Engineer: The binder covers a surface of helices, strands and loops on endoribonuclease YbeY, where hydrophobic patches lie among charged side chains, many of them acidic.

The target is: MKITFHHRQKDLKIASVRLRRYLLAFLLQKQVCCNEVIVHFVSKKKIGQLHKELFNDPTPTDCISIPLDSPQDTSPFSVLGEIFVCPKVACEYAAAHDGDPHRETLLYVIHGLLHLLGFDDIAAKDRKRMRSEEKKALALISHLQSDSS

The starting minibinder is: GSEIMEFLAKSIEDRYRRKYPDREVRLYIDPRDGAYVVVLDDGRIARISRDPESEQLVIIEEDGKEIKIYR

In silico complex, binder last:
């Protein structure tokens, strides 16, 4: 699996080498067959423009996910989808909640990947499942962080 | 406006060209409604258009399957 990062913001420095390792472990655990996934880190202005174009709502949002190929697509080339994440929103949330913006940004990426895998969060039942999957992913990554330190 | 539509169309075009290297892939804009259309020479198609009532972008692939975009 190839993970492509597009860095289009300066609000938070992204540790791309470590992040790629974490996301590869997550996608392997989920048995994703696709060859590629694309993650864009964008400014608050850009995510608002995307939100307006896609949902007719210009307010900033934490992430936007566009699924493309099925997670089970075994063709020689397949793209799971594209995710747009706004680290500035993560920074603002972390500041308001005395949290870590890097952890919040990681959560947004995981949340976006779960959407590409077909998890939803509109109905209460689906939100519970999404939160459970997020928790499992963060536990896996926490284990990887301990082993690499 | 249509910067996002063009981005999505080119993303789908690139994906099709890489996934089906033996096929001819064409990208054009339908002059009647401004939709971006990506089509393979075997008739497979993706259409990116704006819903006239909701003004939201809609991506429809073969057999009428709509791609669900998440926020």
């Amino acid at each position: 699996m190839k993970i492509t990062f597009h860095h289009r913001q300066k609000d938070l420095k992204i540790a791309s080498v470590r992040l790629r390792r974490y996301l590869l472990a997550f996608l392997l655990q989920k048995q994703v067959c696709c060859n590629e996934v694309i993650v864009h880190f964008v400014s608050k202005k850009k995510i608002g423009q995307l939100h307006k174009e896609l949902f007719n709502d210009p307010t900033p949002t934490d992430c936007i996910s566009i699924p493309l190929d099925s997670p089970q697509d075994t063709s020689p080339f397949s793209v799971l989808g594209e995710i747009f994440v706004c680290p500035k929103v993560a920074c603002e949330y972390a500041a308001a909640h005395d949290g870590d913006p890097h952890r919040e940004t990681l959560l947004y990426v995981i949340h976006g990947l779960l959407h590409l895998l077909g998890f939803d969060d509109i109905a209460a039942k689906d939100r519970k499942r999404m939160r459970s999957e997020e928790k499992k992913a963060l536990a896996l990554i926490s284990h990887l962080q301990s082993d690499s330190s | 406006g249509s910067e996002i539509m063009e981005f999505l169309a080119k993303s789908i075009e690139d994906r099709y060209r890489r996934k089906y290297p033996d096929r001819e892939v064409r990208l054009y804009i339908d002059p009647r409604d401004g939709a971006y259309v990506v089509v393979l020479d075997d008739g497979r198609i993706a259409r990116i258009s704006r819903d006239p009532e909701s003004e939201q972008l809609v991506i429809i692939e073969e057999d009428g399957k709509e791609i669900k975009i998440y926020r």

Analyst: The structures and binding effects are all computed rather than measured, so they may be mistaken. Each mutant is compared with the baseline, the best design so far.

Engineer: Binder loop residue I67 rests against target P67. What does I to M at position 67 do?

Analyst: Predicted binding is weaker. Methionine touches target L68 instead, so the branched isoleucine may fit better beside the proline.

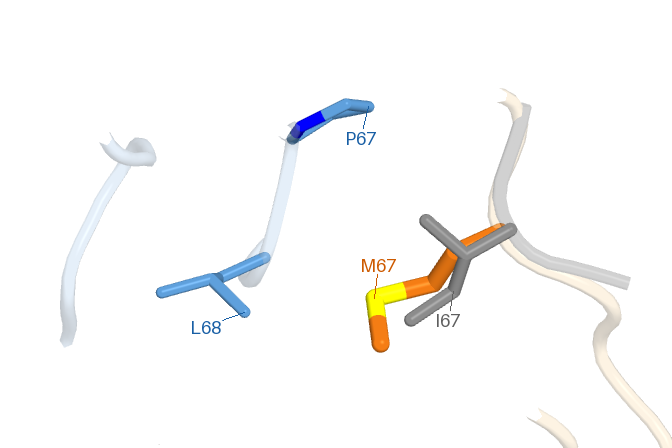
I to M at position 67 near target P67 and L68, with the old side chain gray, the new one orange and target residues blue. Dashes in these pictures mark polar contacts in a single prediction; some don't hold up in repeat predictions, and the text doesn't count them.

Engineer: In the binder's helix, R18 forms a salt bridge with target E36 and touches F77, but lies near the target's positive K2. What about R to H at position 18?

Analyst: It is expected to hurt. Histidine keeps F77 but loses the bridge, and binder R15 leaves target L68. The attraction to E36 probably outweighs any repulsion from K2.

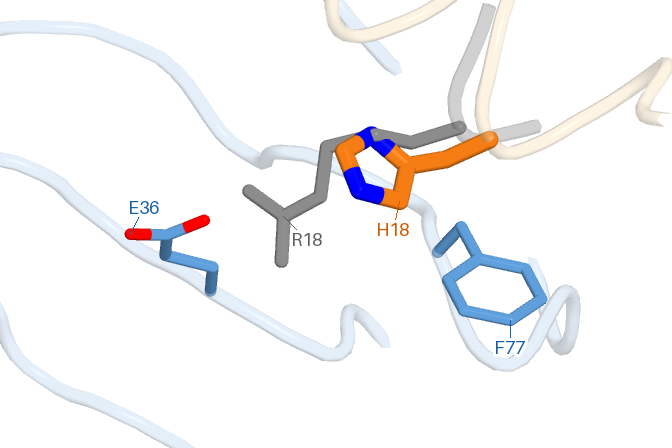
R to H at position 18, with target E36 and F77.

Engineer: Binder loop residue L57 contacts target L54. How does L to F at position 57 fare?

Analyst: This mutant comes out behind in the prediction. The ring still meets L54, but binder R50 loses its salt bridge to target E53, and binder E3 approaches that like charge. These shifts may outweigh new contacts made by binder I4.

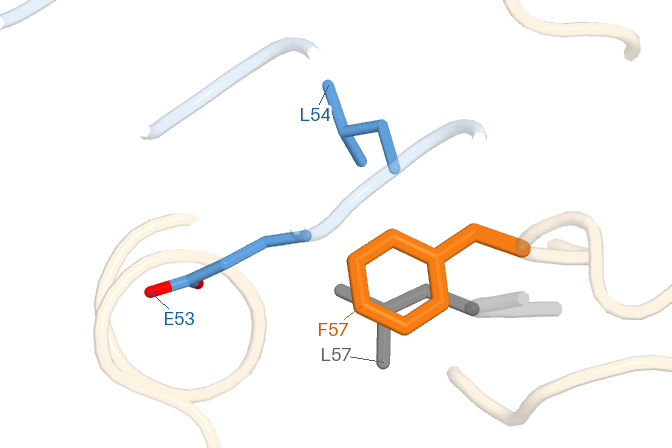
L to F at position 57, with target E53 and L54.

Engineer: Binder loop residue I69 nestles against target L54, F55 and I66. And I to H at position 69?

Analyst: Computed binding goes down. Histidine hydrogen-bonds to the L54 backbone but loses I66, while binder K68 loses its salt bridge to target D120. A polar ring probably suits this hydrophobic patch less well.

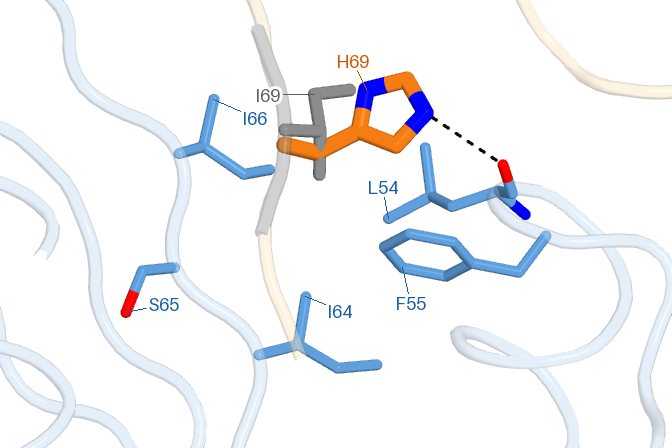
I to H at position 69, with target L54, F55 and I66.

Engineer: K19 in the binder's helix pairs with target D69 and D73 and leans on F77. What happens with K to L at position 19?

Analyst: Predicted binding is much weaker. The mutant cannot be placed reliably, so its contacts are unknown. Losing the charge that pairs with both aspartates is a plausible cause.

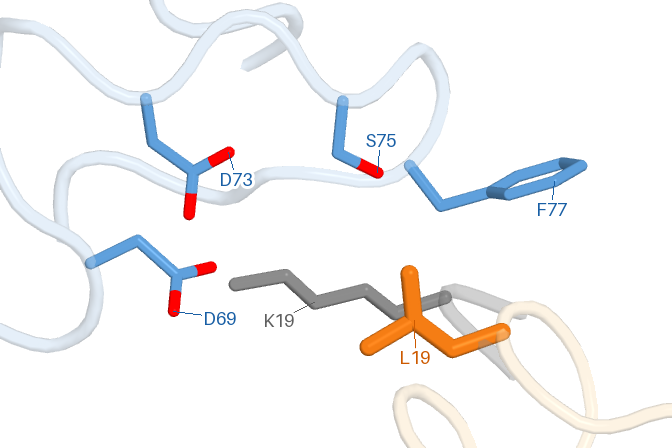
K to L at position 19, with target D69, D73 and F77.

Engineer: Binder R18 still bridges to target E36 and touches F77. What about R to I at position 18?

Analyst: The mutant is predicted to bind worse. Isoleucine retains F77, and binder E55 gains a hydrogen bond to target N56. As with histidine, the missing salt bridge seems the likely cost.

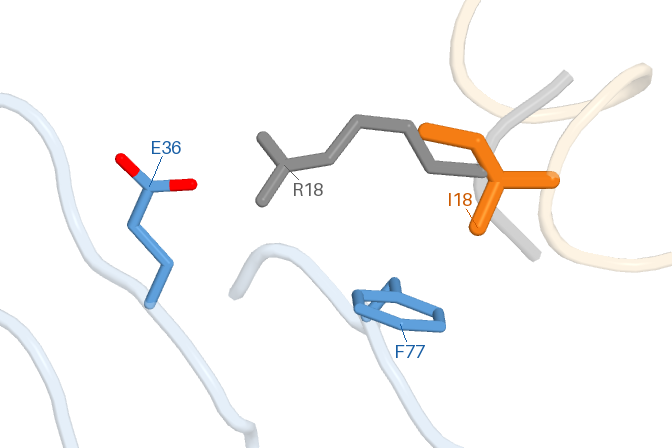
R to I at position 18, with target E36 and F77.

Engineer: R50, on a binder strand, forms a salt bridge with target E53. What follows from R to M at position 50?

Analyst: Computed binding falls. Methionine finds no lasting partner on the target, presumably because it has no charge to attract the glutamate.

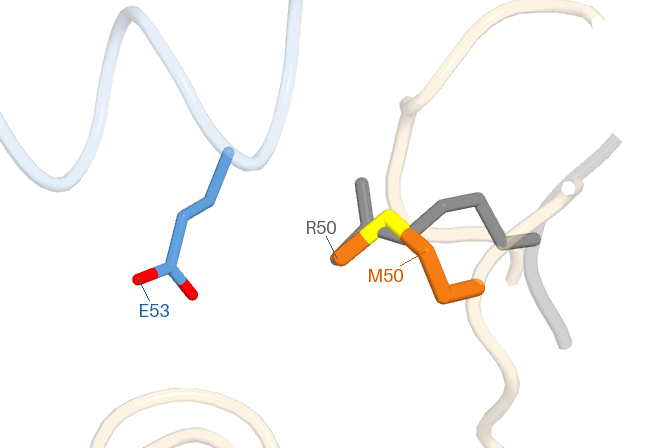
R to M at position 50, with target E53.

Engineer: Early in the binder's helix, I4 sits against target L50 and E53. How about I to Y at position 4?

Analyst: It is expected to hurt badly, and the starting design remains the baseline. Tyrosine keeps both partners and also reaches target L54, I66 and F84, so the contacts don't explain the loss. Its bulk or hydroxyl may be hard to accommodate.

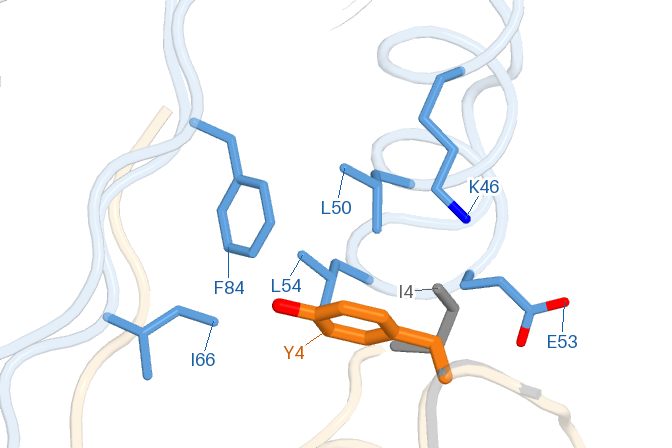
I to Y at position 4, with target L50, E53, L54, I66 and F84.

Engineer: Back at binder L57, which touches target L54, what does L to I at position 57 do?

Analyst: Predicted binding is stronger, and this mutant becomes the baseline. Isoleucine touches target E53 as well as L54, and its backbone hydrogen-bonds to that of E53. Branching nearer the main chain may position the loop for that bond.

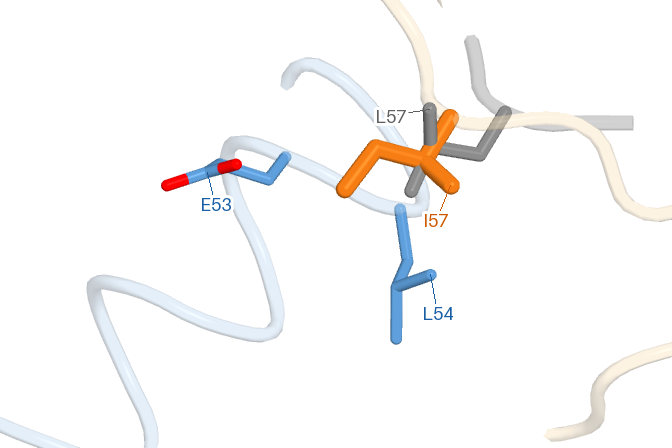
L to I at position 57, with target E53 and L54.

Engineer: R15 in the binder's helix lies along target L68 and V79 and forms a salt bridge with D69. And R to H at position 15?

Analyst: That comes out behind in the prediction. Histidine keeps V79, loses L68 and offers D69 a hydrogen bond in place of the bridge. Binder S11 also loses its bond to target E82. Arginine's reach and charge probably both matter.

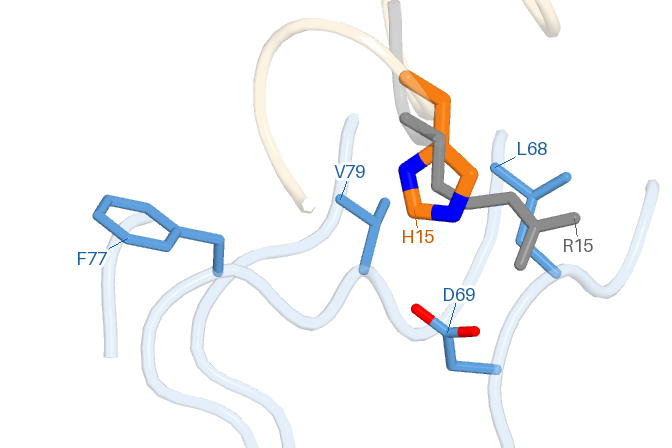
R to H at position 15, with target L68, D69 and V79.

Engineer: Binder I57 touches target E53 and L54, with a backbone bond to E53. What about I to S at position 57?

Analyst: Computed binding goes up, so serine is carried forward. The backbone bond now goes to target L54, which binder I4 also touches, though binder Q56 loses some contacts. This suggests that backbone pairing matters more here than hydrophobic bulk.

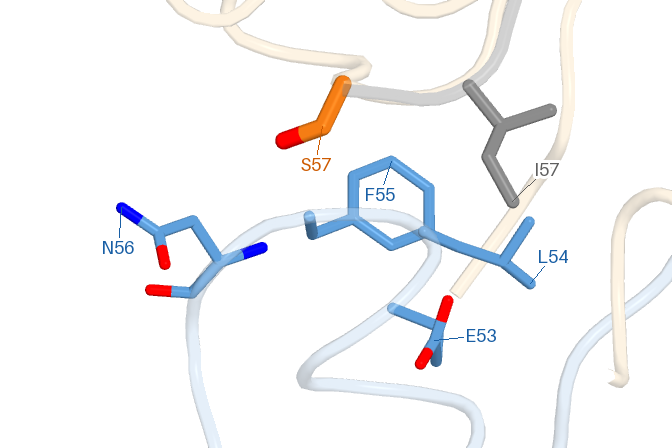
I to S at position 57, with target E53, L54 and F55, and the old binder overlaid on the new pose.

Engineer: Binder R15 now rests on target L68, D69 and V79, still bridging to D69. How does R to M at position 15 fare?

Analyst: The mutant is predicted to bind far worse. Methionine keeps the hydrophobic partners but loses D69 entirely, and binder F7 leaves target H40. Together with the histidine result, this points to a need for the charge pair.

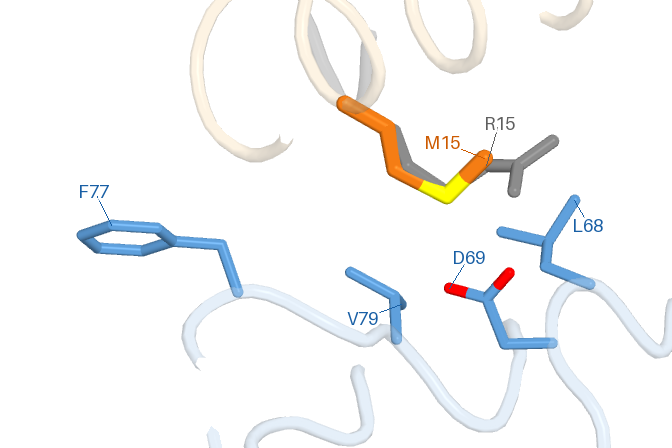
R to M at position 15, with target L68, D69 and V79.

Engineer: F7 in the binder's helix lies against target strand residues H40, E82 and F84. What does F to H at position 7 give?

Analyst: It is expected to help and joins the baseline. Histidine gives up H40 and F84 but hydrogen-bonds to E82. At target E53, binder I4 gains a backbone hydrogen bond while binder R50 loses its salt bridge. A polar ring plausibly suits the E82 carboxylate better than a hydrophobic one.

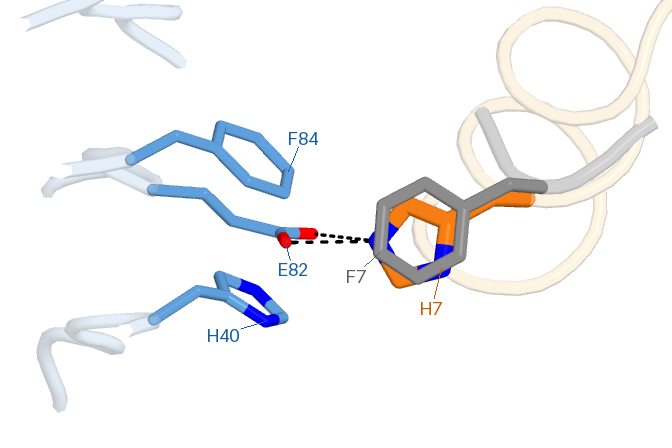
F to H at position 7, with target H40, E82 and F84.

Engineer: Binder I69 still contacts target L54, F55 and I66. What about I to S at position 69?

Analyst: Computed binding drops sharply. Serine touches only F55, and binder S57 loses a hydrogen bond to the target's L54 backbone. Both polar replacements suggest that this patch needs a sizeable hydrophobic side chain.

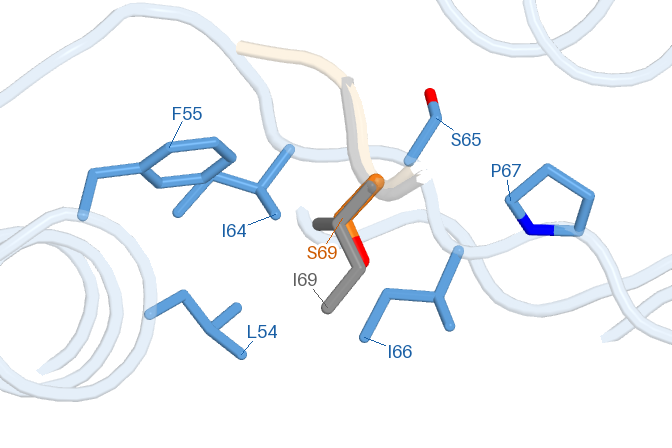
I to S at position 69, with target L54, F55 and I66.

Engineer: Binder S57 now hydrogen-bonds to the backbone of target E53 and L54, and also pairs with L54 through its own backbone. And S to P at position 57?

Analyst: This mutant falls far behind in the prediction. Proline touches L54 but makes none of those bonds, and binder V58 loses contact with L54. The likely reason is that proline has neither a backbone NH nor a hydroxyl to donate a hydrogen bond.

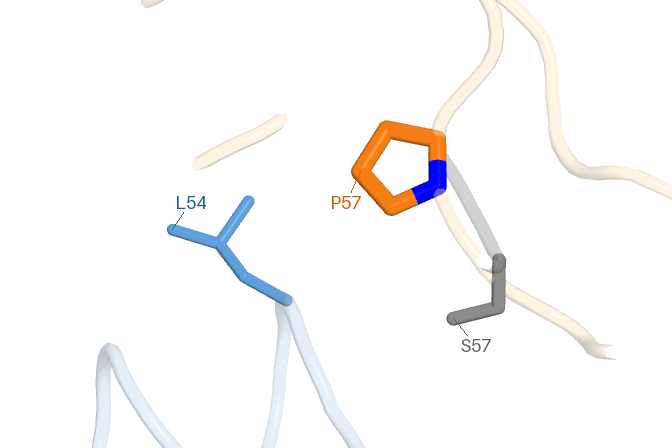
S to P at position 57, with target L54 and the old binder overlaid on the new pose.

Engineer: The binder's terminal R71 touches target H51 and F55, hydrogen-bonds to H51 and forms a salt bridge with target D57. What does R to E at position 71 do?

Analyst: Predicted binding is far weaker. Glutamate keeps the H51 bond and the F55 contact but puts a negative charge beside D57, probably turning attraction into repulsion. Binder I4 and S57 also lose hydrogen bonds.

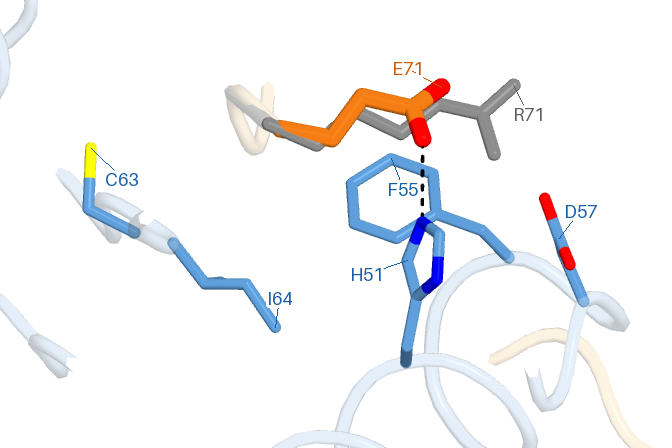
R to E at position 71, with target H51, F55 and D57.

Engineer: Which design is best overall?

Analyst: The one carrying F to H at position 7 and L to S at position 57, reached by way of isoleucine. It is predicted to bind far better than the start, and its interface is modelled with confidence.

Its sequence is: GSEIMEHLAKSIEDRYRRKYPDREVRLYIDPRDGAYVVVLDDGRIARISRDPESEQSVIIEEDGKEIKIYR

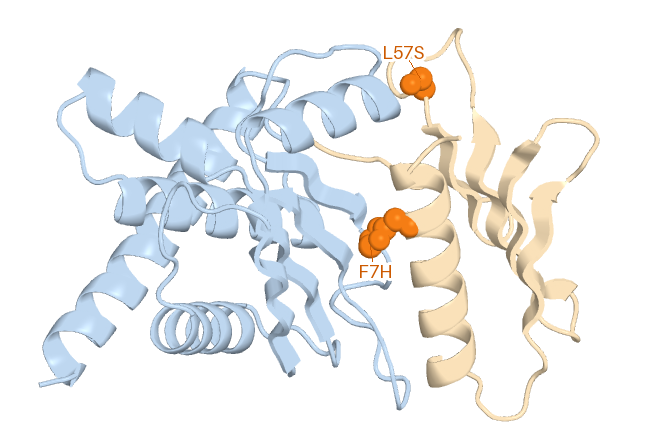
The whole final complex, with the target pale blue, the binder pale orange and the side chains changed from the start as orange spheres.

Engineer: What does this target want from a binder?

Analyst: The predictions favor long, positive side chains facing the target's acids: binder R15 at D69, R18 at E36, K19 at D69 and D73, and R71 at D57. Each also rests against a hydrophobic neighbor. Arginine is preferred to methionine at binder position 50 too, although in the final design it bonds to the backbone of target E53 instead of forming a salt bridge.

They favor keeping isoleucine at binder positions 4 and 69, over the hydrophobic patch around target L54. Polar side chains come out ahead where they can hydrogen-bond: histidine at position 7 facing target E82, and serine at position 57 beside the backbone of target E53 and L54.

The predictions argue against removing or reversing those positive charges, and against polar residues at binder position 69, tyrosine at 4, methionine at 67, and phenylalanine or proline at 57.